User: A tyrosine sits among leucines at this site on Segregation and condensation protein B. How does a minibinder meet it?

Target: MKREDIKYIIESVMFAYGEPISIKELNYIINKELSSKEIEIMLNLLIEEYREQNRGIQIIKLENKYQMCTNKDYAEYIKKIIEPKKKKSLSQATLETLTIIAYKQPITKVEIEDIRGVKCDKVLQTLFENELIREAGRLNKIGKPIIYKTTDEFLKLLNIESLEELPPIENYQEVATNE

Starting binder: NEVTEEEEERLEEIVEALEDENASPSARKRTEKELERMVISALRNGREKLLDEITKRVPNDIALRVFLSAYYVLQ

Predicted complex (target, then binder):
Amino acid sequence: MKREDIKYIIESVMFAYGEPISIKELNYIINKELSSKEIEIMLNLLIEEYREQNRGIQIIKLENKYQMCTNKDYAEYIKKIIEPKKKKSLSQATLETLTIIAYKQPITKVEIEDIRGVKCDKVLQTLFENELIREAGRLNKIGKPIIYKTTDEFLKLLNIESLEELPPIENYQEVATNE
Amino acid sequence: NEVTEEEEERLEEIVEALEDENASPSARKRTEKELERMVISALRNGREKLLDEITKRVPNDIALRVFLSAYYVLQ
């Protein structure tokens, strides 16, 4: 493997894979020719290069993973040949529950129900079906309750790279006076 | 808690603006802020039918962003 080709190898792998991939997985593919730090630096440079050139493909970061994807600016053209799946509207109850999970994760079903004051089995099922939440283990407590977290699909839906980018707290007084 | 004619007209205008593919980024941001204010008011006042109508007509990505911001403000 030529070191000068590693950039092109990674580009080819990411294009073919089509899903989020970690630096660890990429390092395995290139036989550890670069350190994890060197791969991260190269990926960040590629991201900026693709953005600067306004390429038809882009690389997005999803926490500690990276994914090659189409440029969202050209979605209208892509829709002409690729029919997007119709997505069912998320109800108020589902959006509220997803919001609680997003800000309070890791969280259990009982904790969600305590906050909402109602059972959430159906809403959790809807969130799973949309791939917006996942089971993230179990607590070492009586009943071994399941812990829930958001997913990479949640990050993609919001067009953010990490949970640290979640919407900030808006000023309550400012909103009230604008009414 | 029926949706009023005024609220329905306002929501229709918001939805139309959100669907405008020629809108500038700043115009889109202003429209989302207007929707956010509507959602905050609806949540504060228990306007279930208005909230249901909003979630039916607004795309899921926009609805999620708006509800995340509105819900956190009300905490």

Expert: The binder's fourth helix lies against that tyrosine, the target's Tyr103, and nearby Leu95, Thr99 and Leu158. All structures and outcomes here are computed predictions, untested by experiment. Residues numbered up to 75 are the binder's, and all higher numbers refer to the target.

User: What do L51A, T55I and L68F do?

Expert: They are predicted to be damaging, so the starting binder remains the parent sequence. Ala51 still meets Gln92 and Ile55 adds Leu90, but Phe68 trades Leu158 and Pro167 for Ala102. The binder shifts, and Asn60 loses its hydrogen bond to Leu90's backbone. The larger ring may fit poorly.

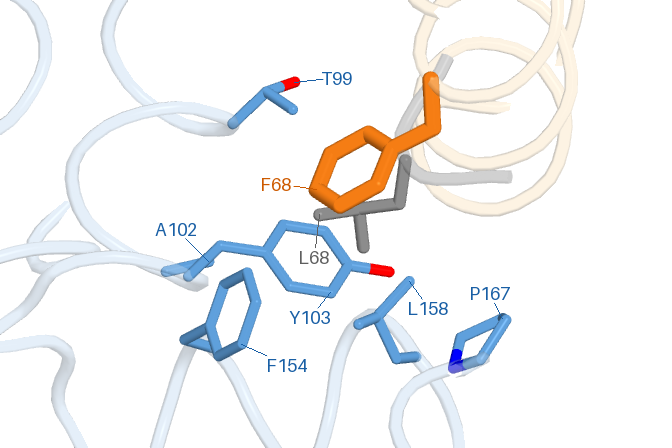
L68F, with the old side chain gray, the new one orange, and target residues including Thr99, Ala102 and Tyr103 blue. The close-ups each come from a single predicted structure, whose polar contacts are dashed; the description keeps to bonds found in a majority of the models.

User: And E48F, F67M and L68V?

Expert: This variant is far inferior by the score, with no reliable placement. In the parent sequence, Glu48 only grazes Gln92, Phe67 rests on Leu95, and Leu68 reaches Thr99, Tyr103, Leu158 and Pro167. Valine may be too short for that span.

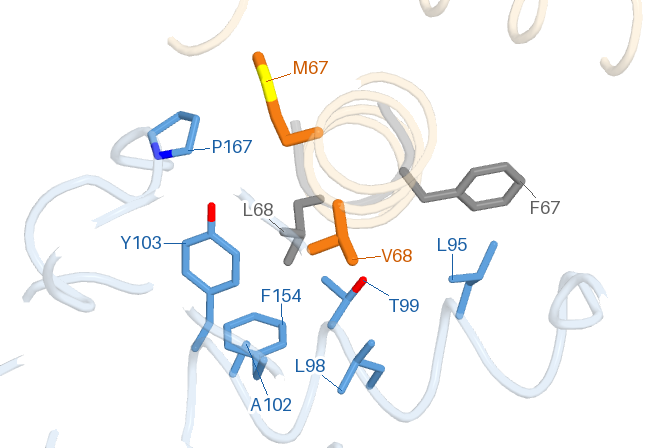
L68V and F67M near the target's Leu95, Thr99 and Tyr103.

User: What about R65Y with Y72L?

Expert: The pair is predicted to be damaging. Position 65 remains peripheral, while Leu72 keeps the tyrosine's contacts with Tyr103 and Ile169 and adds Pro167 and Pro168. That broader packing leaves the decline unexplained.

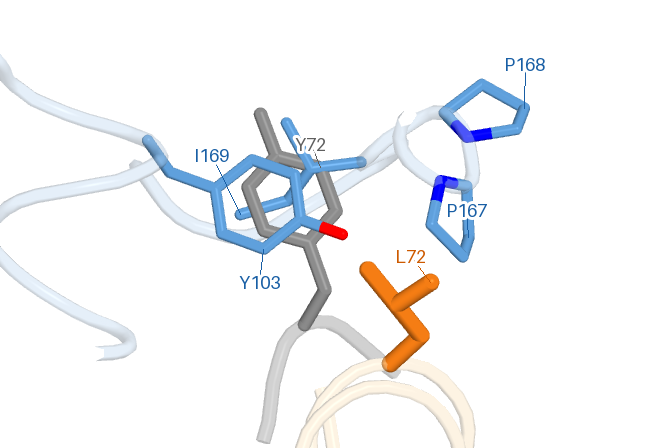
Y72L beside the target's Tyr103, Pro167, Pro168 and Ile169.

User: How do I40V, L68S and Y72F fare?

Expert: They are inferior by the score. Val40 loses Val175, and Phe72 adds Thr99. Ser68 hydrogen-bonds to Thr99 but gives up leucine's packing, probably a poor exchange on such a nonpolar surface.

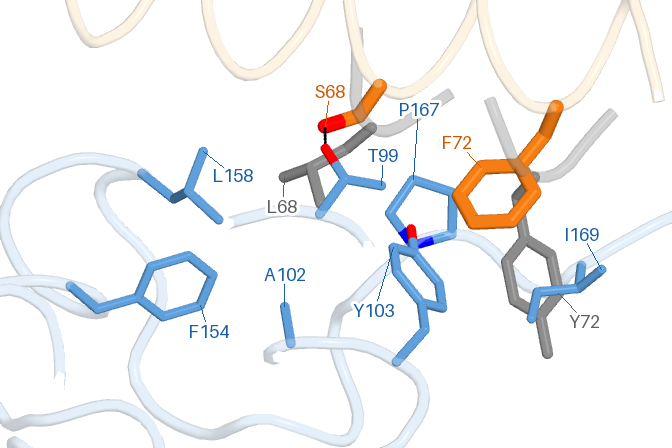
L68S and Y72F near the target's Thr99, Tyr103 and Ile169.

User: What happens with R37N and S41N?

Expert: Both together are predicted to be tolerated, with no real change, and the parent sequence stays. Arg37 and Ser41 only brush Asn178 and Glu179, and the asparagines make no lasting contact, so little seems at stake.

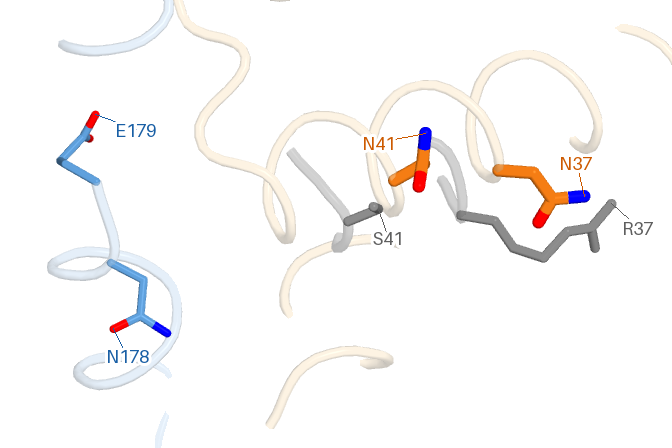
R37N and S41N with the target's Asn178 and Glu179.

User: And R44I with N60Y?

Expert: The prediction is severely damaging, and the binder's position becomes uncertain. Isoleucine cannot form Arg44's salt bridge to Glu179, and bulky tyrosine is unlikely to reproduce Asn60's hydrogen bonds to the backbone of Lys88 and Leu90. Either loss could matter.

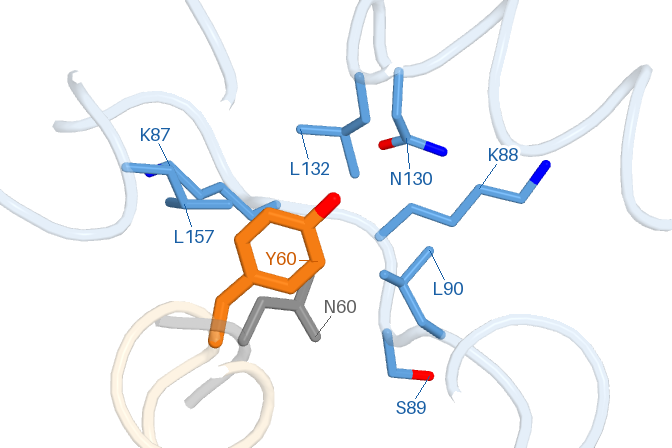
N60Y beside the target's Lys88, Ser89 and Leu90.

User: What comes of E48Q and L51H?

Expert: By the score they are far inferior, and no dependable arrangement emerges. Glu48 hardly reaches Gln92, whereas Leu51 lies against it. Polar histidine may substitute badly for leucine there, though its effect is not isolated.

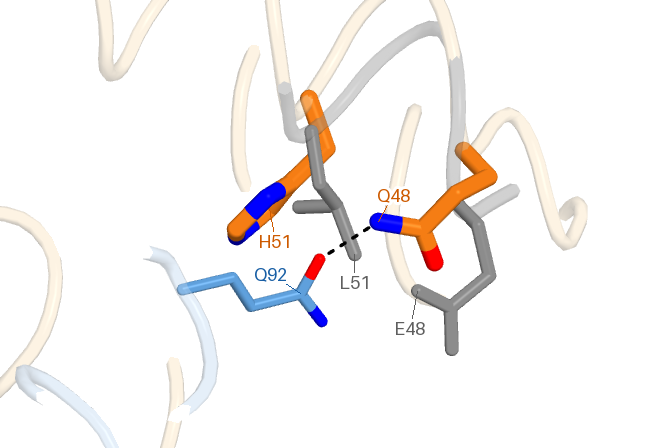
L51H and E48Q near the target's Gln92.

User: How about P59S, S69E and Y71F?

Expert: These are predicted to be advantageous, and all three enter the parent sequence. Position 59 stays clear of the target, position 69 still skims Pro167, and Phe71 rests on Glu96 and Thr99 as tyrosine does. Dropping the hydroxyl might ease burial of the ring, but the contacts do not show the source of the gain.

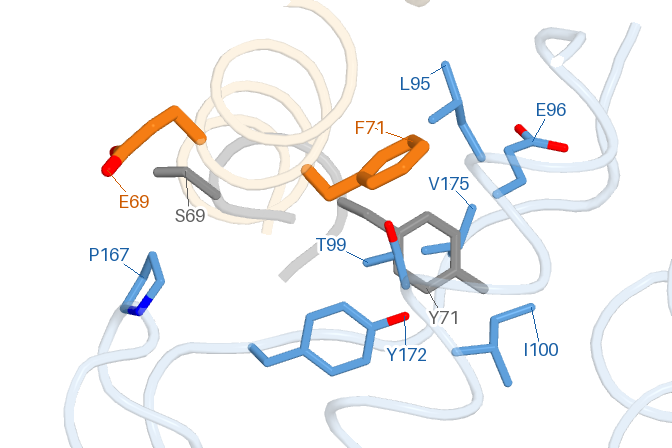
Y71F and S69E with the target's Glu96, Thr99 and Pro167.

User: What do E48I, N60D and F71Y do to this new parent sequence?

Expert: They are predicted to be heavily damaging. Position 48 has no stable contact either way. Asp60 keeps a hydrogen bond to Leu90 but loses Lys88 and Ser89, perhaps because aspartate lacks asparagine's donor group. The binder moves, Tyr71 leaves Glu96, and Thr55 gains Leu95.

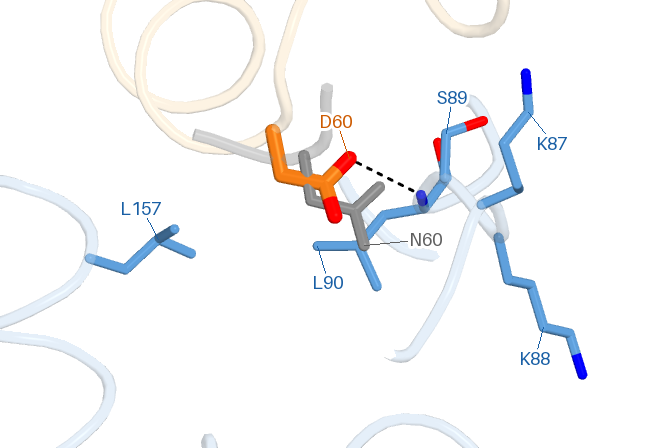
N60D next to the target's Lys88, Ser89 and Leu90.

User: And N60Q, D61Q and L68R?

Expert: The variant is far inferior by the score and cannot be placed with confidence. It alters Asn60's backbone bonding, Asp61's contact with Leu157 and Leu68's with Tyr103. Glutamine may overreach at 60, and arginine brings a charge to a largely nonpolar patch.

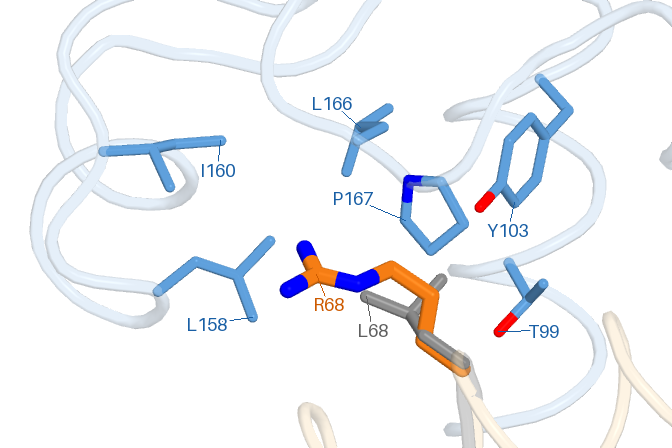
L68R, overlaid on the parent sequence's pose, near the target's Tyr103, Leu158 and Pro167.

User: What about K56S, A63V and Y72F?

Expert: A strongly damaging effect is predicted. Position 56 still only grazes Ser89, Val63 meets Leu95 more fully than alanine, and the ring at 72 moves from Pro168 to Pro167. Such modest changes do not account for the drop.

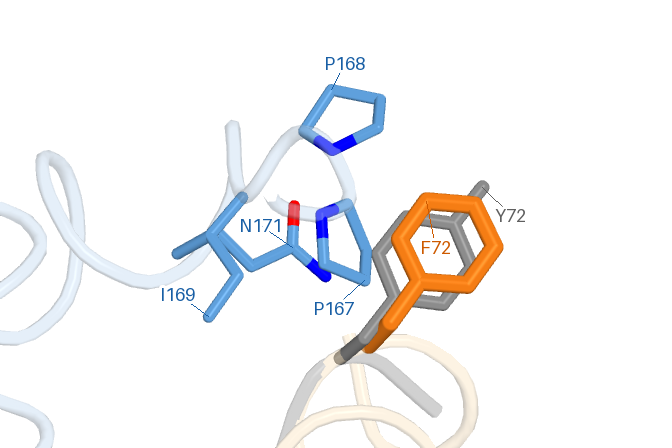
Y72F by the target's Pro167 and Pro168.

User: How do E21P and L51M compare?

Expert: They are superior by the score, and both join the parent sequence. Pro21 removes a negative charge near the target's Glu76, plausibly relieving repulsion, while flexible Met51 retains Gln92. As the binder shifts, Ala63 gains Leu95, Phe67 gains Glu96 and Leu68 gains Leu166, while Phe71 leaves Glu96. Neither replacement can be credited alone.

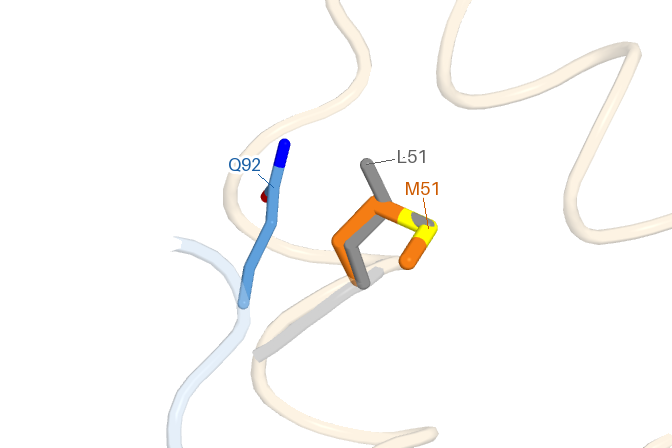
L51M against the target's Gln92.

User: And T55K, L68F and L74A?

Expert: Together they are predicted to be very damaging, leaving no trustworthy pose. In the parent sequence, Thr55 touches Leu95, Leu74 covers Glu96 and Thr99, and Leu68 nestles among Thr99, Tyr103, Leu158, Leu166 and Pro167. An added charge, a bulkier ring and a shortened side chain could each disturb that packing.

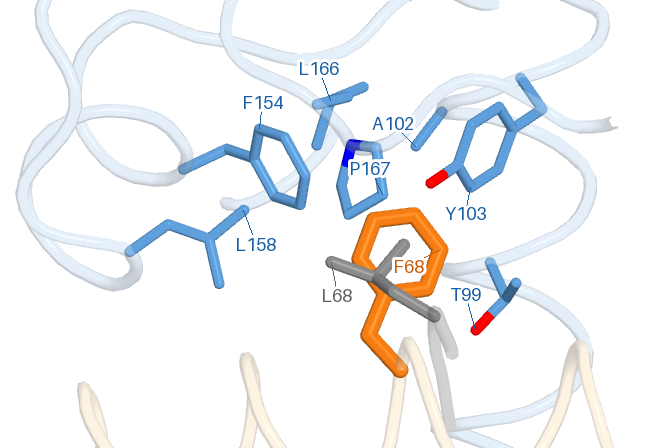
L68F among the target's Thr99, Tyr103, Leu158 and Leu166.

User: What is the outcome of R65V, F67Y and L68A?

Expert: It is far inferior by the score, with the binding mode unresolved. Arg65 merely skims Leu158, but Phe67 lies across Gln92, Leu95 and Glu96, where a hydroxyl may be awkward. Alanine probably leaves much of Leu68's space empty.

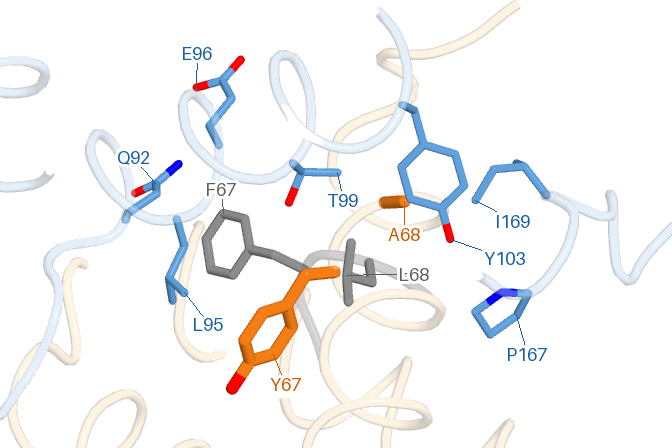
L68A and F67Y near the target's Leu95, Glu96, Thr99 and Tyr103.

User: And E36K with L43I?

Expert: They are predicted to be tolerated, making essentially no difference, and are not kept. Position 36 stays off the target despite the charge reversal. Leu43 lightly touches Gln92 and Glu96, and Ile43 only Gln92, so both positions look peripheral.

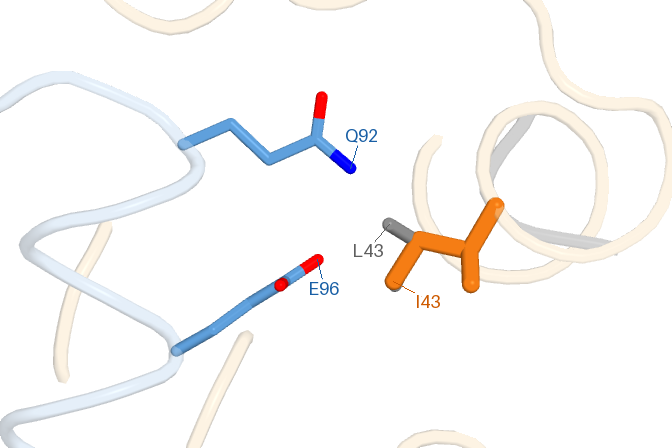
L43I near the target's Gln92 and Glu96.

User: Which design is best overall, and what does this target want?

Expert: The best carries E21P, L51M, P59S, S69E and Y71F. It is far superior to the start by the score, with a confidently predicted interface.

Final binder: NEVTEEEEERLEEIVEALEDPNASPSARKRTEKELERMVISALRNGREKLMDEITKRVSNDIALRVFLEAFYVLQ

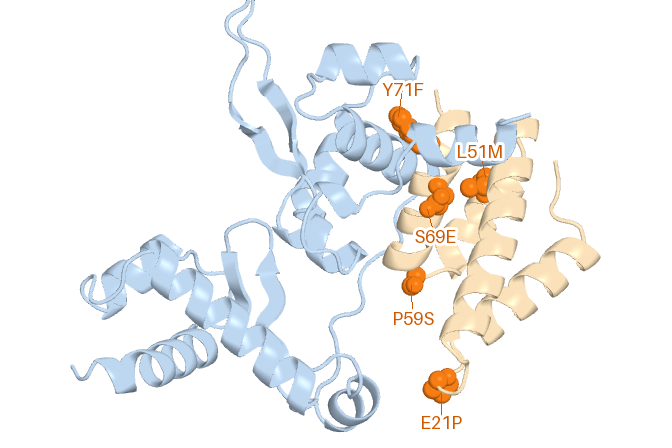
The whole final complex, with the target pale blue, the binder pale orange and side chains that differ from the start as orange spheres.

The predictions favor a nonpolar face on the binder's fourth helix. Leu64, never varied, meets the target's Leu95, Leu98, Phe154, Leu157 and Leu158. Leucine suits position 68 beside Thr99 and Tyr103, with phenylalanine at 67 over Leu95 and at 71 against Thr99, Ile100, Tyr103, Lys104 and Ile169. Asn60 supplies a short, neutral amide for the backbone of Lys88 and Leu90. Around this core, Met51 rests on Gln92, Thr55 and Ala63 on Leu95, and Leu74 on Glu96 and Thr99.

The predictions disfavor smaller, aromatic or charged residues at 68, replacing Asn60, and possibly a negative charge near the target's Glu76. Every variant combines replacements, so these preferences for individual positions remain inferences.